The target was an acetyltransferase (GNAT) family protein from Micromonosporaceae.

Target sequence: MPIELICRFPVDDRELSVLHARAFGADPAVVQPWSQRLERHALTWVGAFEDGRLAGFVQVCWDGGSHAFILDTAVDPDRQRHGLGARLVAAAAAEARAAGCEWLHVDFEPHLEKFYLDGCGFRPTRAGLLRLI

Starting antibody Fv, with heavy (HC) and light (LC) chains each numbered sequentially: VH: QVQLVQSGAEVKKPGASVKVSCKASGYDFDFNIMHWVRQAPGQGLEWIGKIFTFTDDTHFNQKFEDRATLTVDRSTSTVYMELSSLRSEDTAVYYCAKDLDGDILYWGQGTTVTVSS VL: DIQMTQSPSSLSASVGDRVTITCRTSGNVDGDLAWYQQKPGKAPKLLIYNADSLEDAVPSRFSGSGSGTDYTLTISSLQPEDFATYYCQHDSYPPYTFGGGTKVEIK

The predicted pose of the binder on its target:
């Protein structure tokens, strides 16, 4: 079955919590209130589905202005070699453009440099993190 | 099924330009990368460059940067490669090819460009 | 730019032989290396990606290995259909250069 991308799909909190935990190496037993959080705060989110199962996810946040930000890109580790990460980011970019954004931003760990810069076409800029806890 | 269909063979004189088309089907064209690779007769493979079909951003092999142009027509799912100031050394088969996770997996059939005086 | 040096440039072998082709890079490509097979008049075909991962539908007699700057393609038991030219390519950073190729001829 081909993998389909669905913007603003109906979120199952348990399913998305499991995917996120698998992608980022976190405890899968913790169910987060993804649906409520995304509906309230996100510009959009995009899911990748294979046989009706969520295999990938990206969310985009904004303040209603010309800048949007990717917070998470999560791909099921068992679905590598399908191009899902880049497809999700590109779909997120299309959604941000349609919403009137001029720029899409991402922060990433050094090991993702090839993925975001070479694979997704982001221009490098300087960014910083300030630890608050 | 991914399919890349290129335009037909071209014969050009030195100093002219050539524009080769690559029509894509079977995948989400707007969210992808198209590579161009050439192969001179009896020679190895040479990467020319790539284009991001959503943003039109390009990366080139420095050798071609001043002479090569990549463009996209999203309405027809077609990428174009134009090479200007042609020389006899540019005689080659030119391939378009679709990226998958950083690798070149799906190739067009190739377009023969002959540059002769 | 990363230069790619393949060895040997050509070889002759018999059906059933083990064939080894090497690719040396001028800088660390950190496993971002692919192997392609090309038959005359045809587009290249991807065999191995990420140095050691076998592409779908590629026979298991093909394998890749290596790290850093030294990489190897192995054909464990050469078949008549393996008569072709083989290329390595890195995909670390543009330009994504290819090796010079290794022509495999069957005796």
């Amino acid at each position: 079955m081909p993998i389909e991308l669905i913007c603003r799909f109906p979120v199952d909190d348990r399913e998305l919590s499991v995917l996120h935990a698998r992608a980022f190496g976190a405890d899968p037993a913790v169910v987060q209130p993804w649906s409520q959080r995304l509906e309230r705060h996100a510009l959009t989110w995009v899911g990748a589905f294979e046989d009706g199962r969520l295999a990938g996810f990206v969310q985009v946040c904004w303040d209603g202005g010309s800048h949007a930000f990717i917070l998470d890109t999560a791909v099921d580790p068992d679905r590598q070699r399908h191009g899902l990460g880049a497809r999700l980011v590109a779909a997120a970019a299309a959604e941000a453009r349609a919403a009137g954004c001029e720029w899409l931003h991402v922060d990433f760990e050094p090991h993702l440099e090839k993925f975001y810069l070479d694979g997704c076409g982001f221009r490098p800029t300087r960014a910083g993190l300030l630890r608050l806890i | 099924q991914v399919q890349l269909v290129q335009s037909g063979a071209e014969v050009k004189k030195p100093g002219a330009s050539v524009k080769v088309s690559c029509k894509a089907s079977g995948y989400d064209f707007d969210f992808n990368i198209m590579h161009w690779v050439r192969q001179a007769p009896g020679q190895g493979l040479e990467w020319i460059g790539k284009i991001f079909t959503f943003t039109d951003d390009t990366h080139f092999n420095q050798k071609f940067e001043d002479r090569a142009t990549l463009t996209v027509d999203r309405s027809t799912s077609t990428v174009y490669m134009e090479l200007s100031s042609l020389r006899s050394e540019d005689t080659a088969v030119y391939y378009c090819a679709k990226d998958l996770d950083g690798d070149i997996l799906y190739w067009g059939q190739g377009t023969t460009v002959t540059v002769s005086s | 730019d990363i230069q790619m040096t393949q060895s040997p440039s050509s070889l002759s072998a018999s059906v059933g032989d083990r064939v080894t082709i090497t690719c040396r890079t001028s800088g660390n490509v950190d496993g971002d290396l692919a192997w392609y097979q090309q038959k005359p008049g045809k587009a290249p075909k991807l065999l191995i990606y990420n140095a050691d991962s076998l592409e779908d539908a590629v026979p298991s007699r093909f394998s890749g290995s290596g790290s850093g700057t030294d990489y190897t393609l192995t054909i464990s038991s050469l078949q008549p259909e393996d008569f072709a030219t083989y290329y390595c390519q890195h995909d670390s950073y543009p330009p994504y250069t290819f090796g010079g190729g290794t022509k495999v001829e069957i005796k």

Every structure and every effect on binding described here was computed, and none was measured.

The first step, HC D57Q + LC Y49E, made predicted affinity fall sharply. HC D57 had only grazed the target's G121, while LC Y49 had rested against its R81. The variant could not be placed on the target with confidence, so the contacts could not show which change was responsible.

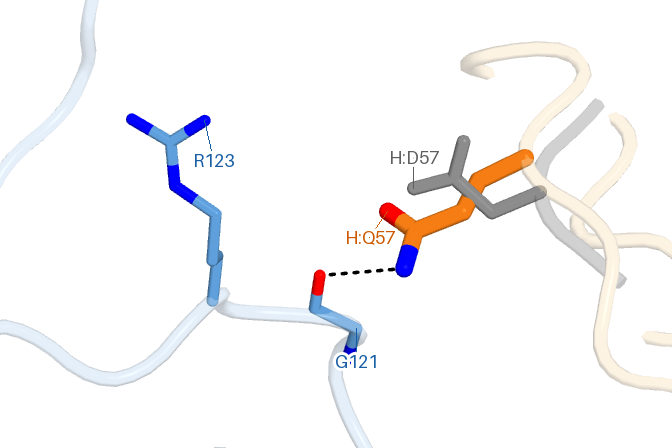
HC D57Q near target G121 and R123, with the old side chain gray, the new one orange and target residues blue. Only one of the repeated predictions is pictured each time, with dashes for its possible hydrogen bonds; the discussion ignores those that don't recur across predictions.

HC F31Y + HC K50R was also predicted to impair binding severely, leaving no reliable pose. HC F31 had packed against target A90, A91 and A94, and HC K50 had gripped target D118 through a salt bridge and a backbone hydrogen bond. A hydroxyl may have suited the alanine patch poorly, or arginine may have been too bulky.

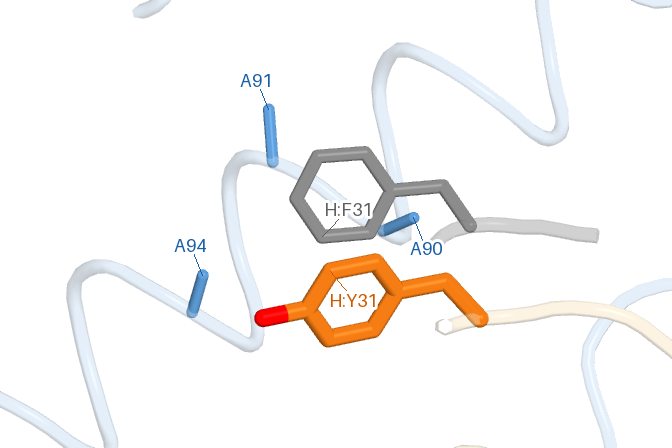
HC F31Y beside target A90, A91 and A94.

With HC F54N + LC Y96L, predicted affinity again fell steeply. HC F54 had covered target A93, A94 and R97, and LC Y96 had hydrogen-bonded to target D118. No trustworthy pose emerged, but losing two aromatic rings plausibly cost too much packing.

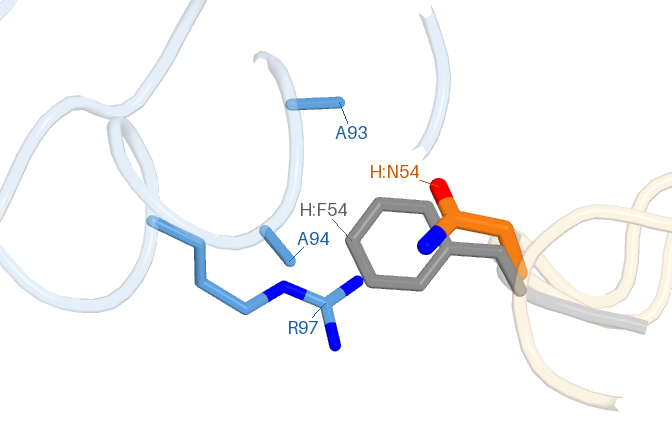
HC F54N near target A93, A94 and R97, with the variant laid onto the earlier design's pose.

Predicted affinity rose with HC D99N + LC D32N, which became the best design so far. HC residue 99, previously without a steady contact, now brushed target D118 and G119, while LC residue 32 traded its salt bridge to target K114 for a light touch. The pose shifted, and HC F31 gained target V89 and C120 while leaving A91. Shedding negative charge may have eased the approach to D118, though neither change was tested alone.

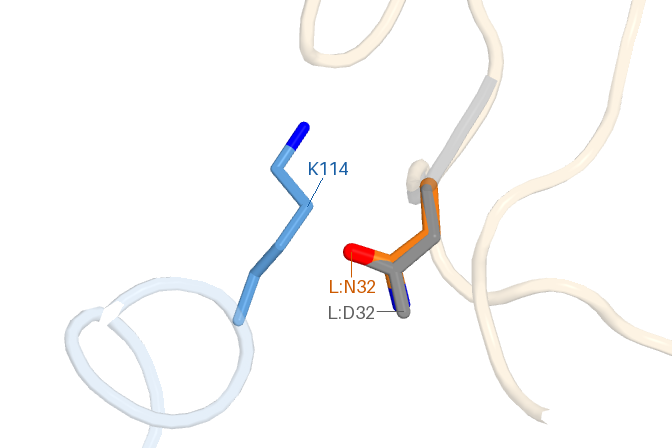
LC D32N beside target K114, with the old binder laid onto the new pose.

The next step, HC L105V + LC D30K, was predicted to improve binding further and was carried forward. Neither old residue had held a steady contact, and the new ones merely skimmed target R81 and E113, respectively. Lysine should suit a nearby glutamate better than aspartate does, but such faint contacts explained little.

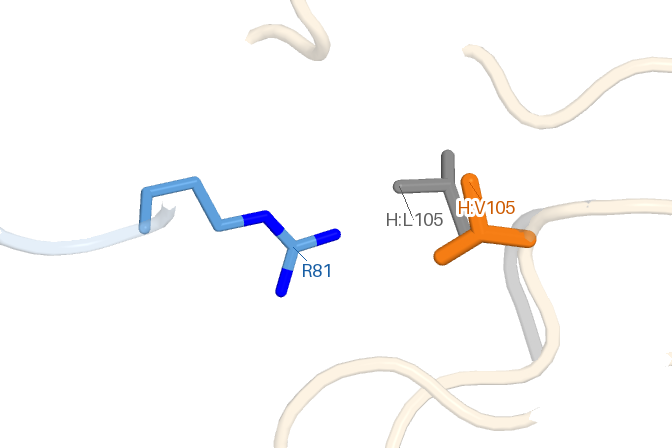
HC L105V near target R81.

LC N50D + LC Y93F left predicted affinity about level and was not kept. At LC position 50, a hydrogen bond to target K114 became a salt bridge, while neither ring at LC position 93 made a steady contact. The new charge pair may have barely repaid the cost of displacing water.

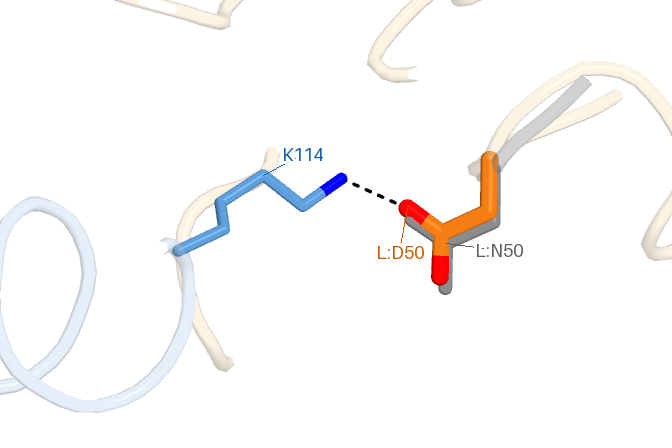
LC N50D beside target K114.

HC L100E + HC V105D was predicted to weaken binding greatly. Where leucine had packed on target R81, glutamate added hydrogen bonds around target R81, H82 and G83, while HC D105 lost valine's faint contact. However, the pose shifted and HC F31 came away from target V89, A93 and C120. The polar gains apparently could not make up for that packing.

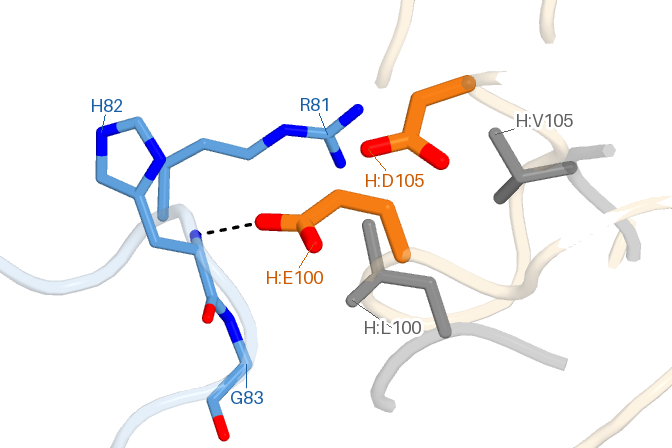
HC L100E + HC V105D near target R81, H82 and G83.

Predicted affinity held steady with LC N50E + LC Y96H, so the best design so far stood. Glutamate, like aspartate before it, formed a salt bridge to target K114 without evident benefit. Histidine gave up tyrosine's hydrogen bond and most of its packing on target D118. Either both effects were small or they cancelled.

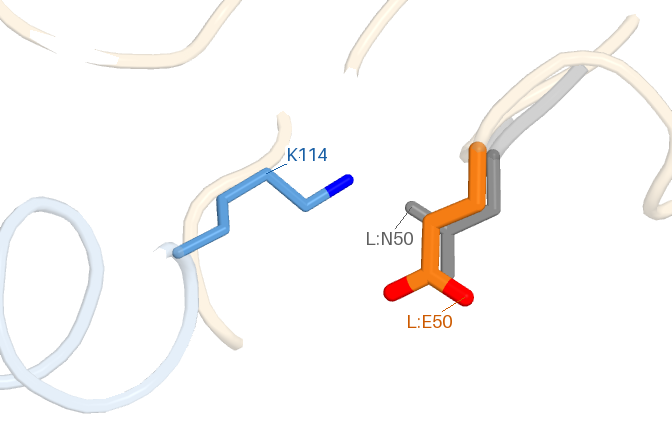
LC N50E beside target K114.

LC S92K + LC P95T raised predicted affinity and became the best design so far. LC S92 had just reached target D118, LC P95 had made no steady contact, and neither replacement engaged the target. Elsewhere, HC N99 moved its hydrogen bond from the backbone of target G119 to that of D118, and LC N32 gained one to target K114. The benefit was probably indirect, perhaps through the shape or charge of the light chain's third loop.

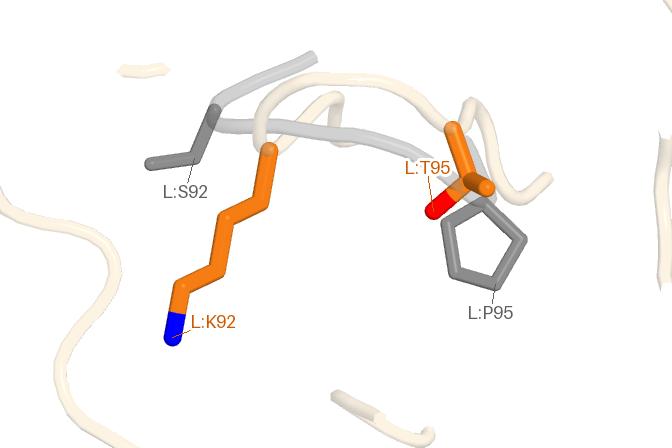
LC S92K + LC P95T, with no target residue close enough to be drawn.

A large fall in predicted affinity followed HC I33L + HC L100A. HC I33 had lightly touched target D118, G119 and G121, whereas leucine pressed on D118. Alanine at HC position 100 kept little of the packing on target R81. Altered branching near the glycines or the lost bulk could have mattered, and the pair did not separate the two.

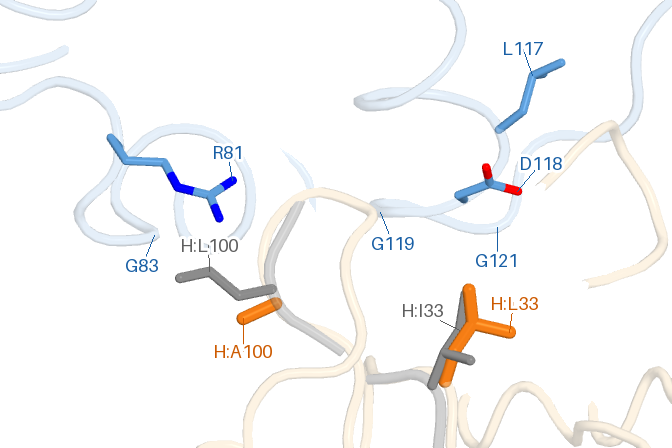
HC I33L + HC L100A among target R81, G83, D118, G119 and G121.

HC D101A + LC Y49F was predicted to impair binding. Alanine still packed on target F115, as aspartate had, but the ring at LC position 49 moved from target R81 to H82. Meanwhile HC F31 lost target V89, and both it and HC F52 lost target C120. Once again, a setback coincided with looser packing on that hydrophobic patch.

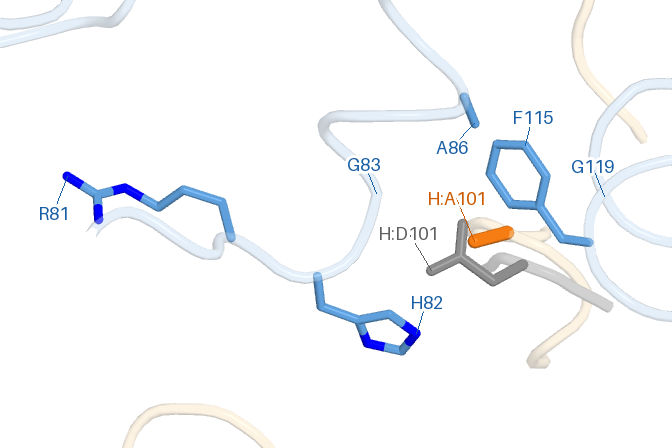
HC D101A near target F115, G83 and A86.

Predicted affinity also fell with HC D28M + HC D103R. Methionine turned a glancing contact with target A90 into packing on A90 and R87. HC D103, however, had formed salt bridges to both target R81 and K114. Arginine lost both and, despite a backbone hydrogen bond, put positive charge beside R81, while LC E55 lost its own bridge there. The charge reversal seemed the likelier cause.

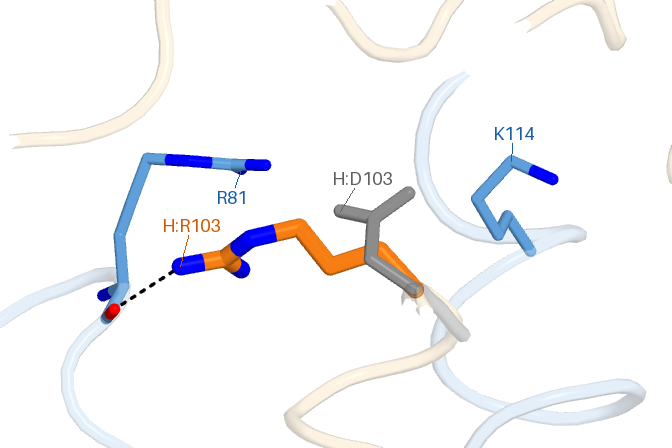
HC D103R near target R81 and K114.

HC L100S + LC E55D made little difference to predicted affinity and was set aside. Both shorter side chains let go of target R81, removing leucine's packing and glutamate's salt bridge. This suggested that those contacts were dispensable, and that the earlier fall with HC L100A owed more to HC I33L than to lost bulk.

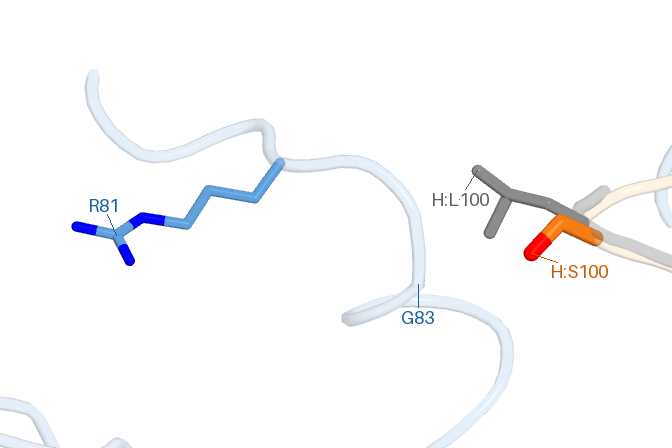
HC L100S near target R81 and G83.

HC F54L + LC Y49L lowered predicted affinity. HC F54 had packed on target A93 and R97 and made a backbone hydrogen bond with R97, but leucine scarcely reached that arginine. LC L49 left target R81 for a slight contact with H82, and both salt bridges to R81 disappeared. With asparagine also faring badly at HC position 54, a broad ring appeared useful there, though both variants carried a second change.

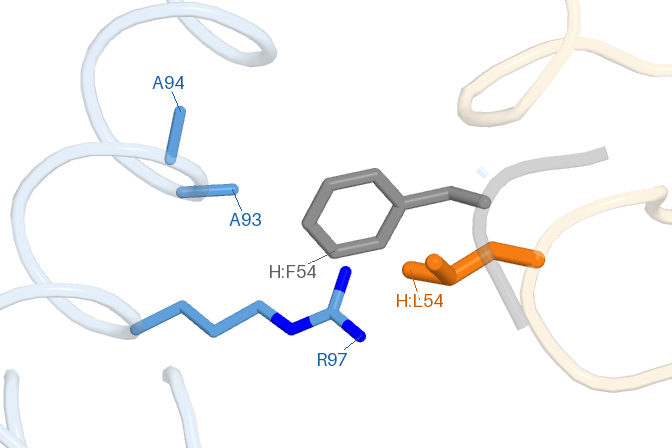
HC F54L beside target A93, A94 and R97.

With LC Y49S + LC E55K, predicted affinity stayed much the same, and the pair was not adopted. Both positions lost contact with target R81, and HC D103 lost its salt bridge to that residue too. R81 therefore seemed to contribute little. The earlier setbacks involving LC Y49 may have come from the accompanying changes or from those particular replacements.

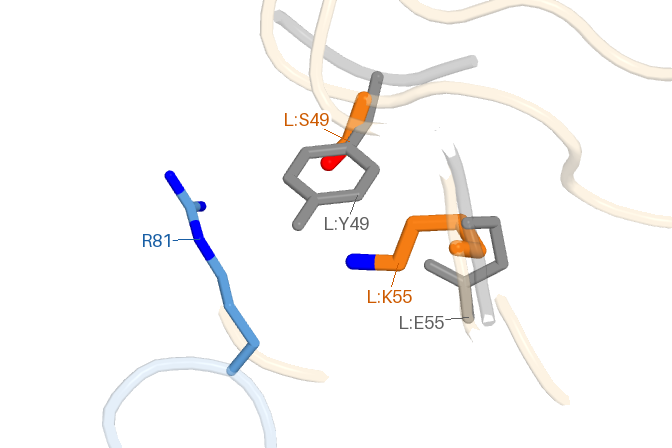
LC Y49S + LC E55K near target R81.

HC K50N + HC V105E was predicted to leave binding essentially unchanged and was not kept either. Asparagine gave up the salt bridge to target D118, and glutamate lost valine's slight contact with target R81. The bridge thus looked optional, hinting that the earlier collapse with HC K50R reflected arginine's shape or the accompanying HC F31Y.

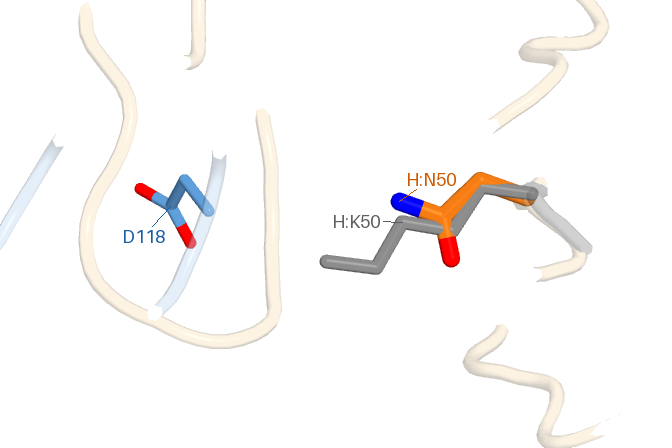
HC K50N near target D118.

The best design overall came from the ninth step and carried HC D99N + HC L105V + LC D30K + LC D32N + LC S92K + LC P95T. It had a confidently modelled interface and was predicted to bind far better than the starting antibody.

Final sequence: VH: QVQLVQSGAEVKKPGASVKVSCKASGYDFDFNIMHWVRQAPGQGLEWIGKIFTFTDDTHFNQKFEDRATLTVDRSTSTVYMELSSLRSEDTAVYYCAKNLDGDIVYWGQGTTVTVSS VL: DIQMTQSPSSLSASVGDRVTITCRTSGNVKGNLAWYQQKPGKAPKLLIYNADSLEDAVPSRFSGSGSGTDYTLTISSLQPEDFATYYCQHDKYPTYTFGGGTKVEIK

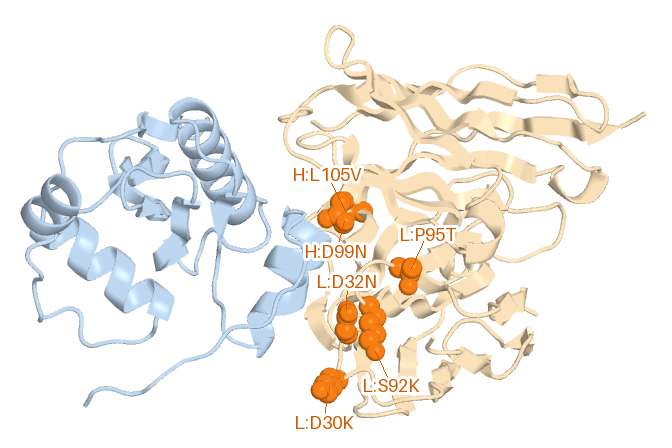
The whole final complex, with the target pale blue, the binder pale orange and the side chains that differ from the start as orange spheres.

The predictions favored aromatic packing on the target's largely nonpolar patch, with HC F31 on V89, A90, A93 and C120, HC F52 on C120 and G121, and HC F54 on A93 and R97. Near target D118 they favored a neutral hydrogen-bonding side chain, HC N99, with isoleucine retained at HC position 33. Target K114 was held by neutral LC N32 and acidic HC D103 and LC D91, and another acid at LC position 50 brought no evident gain. Lysines at LC positions 30 and 92 accompanied predicted improvements, while several contacts with target R81 and the HC K50 salt bridge appeared negotiable.

Because changes came in pairs, these assignments remained inferences. The computed results argued against shrinking the ring at HC position 54, putting positive charge at HC position 103, and gaining polar contacts at the expense of HC F31's hydrophobic seat.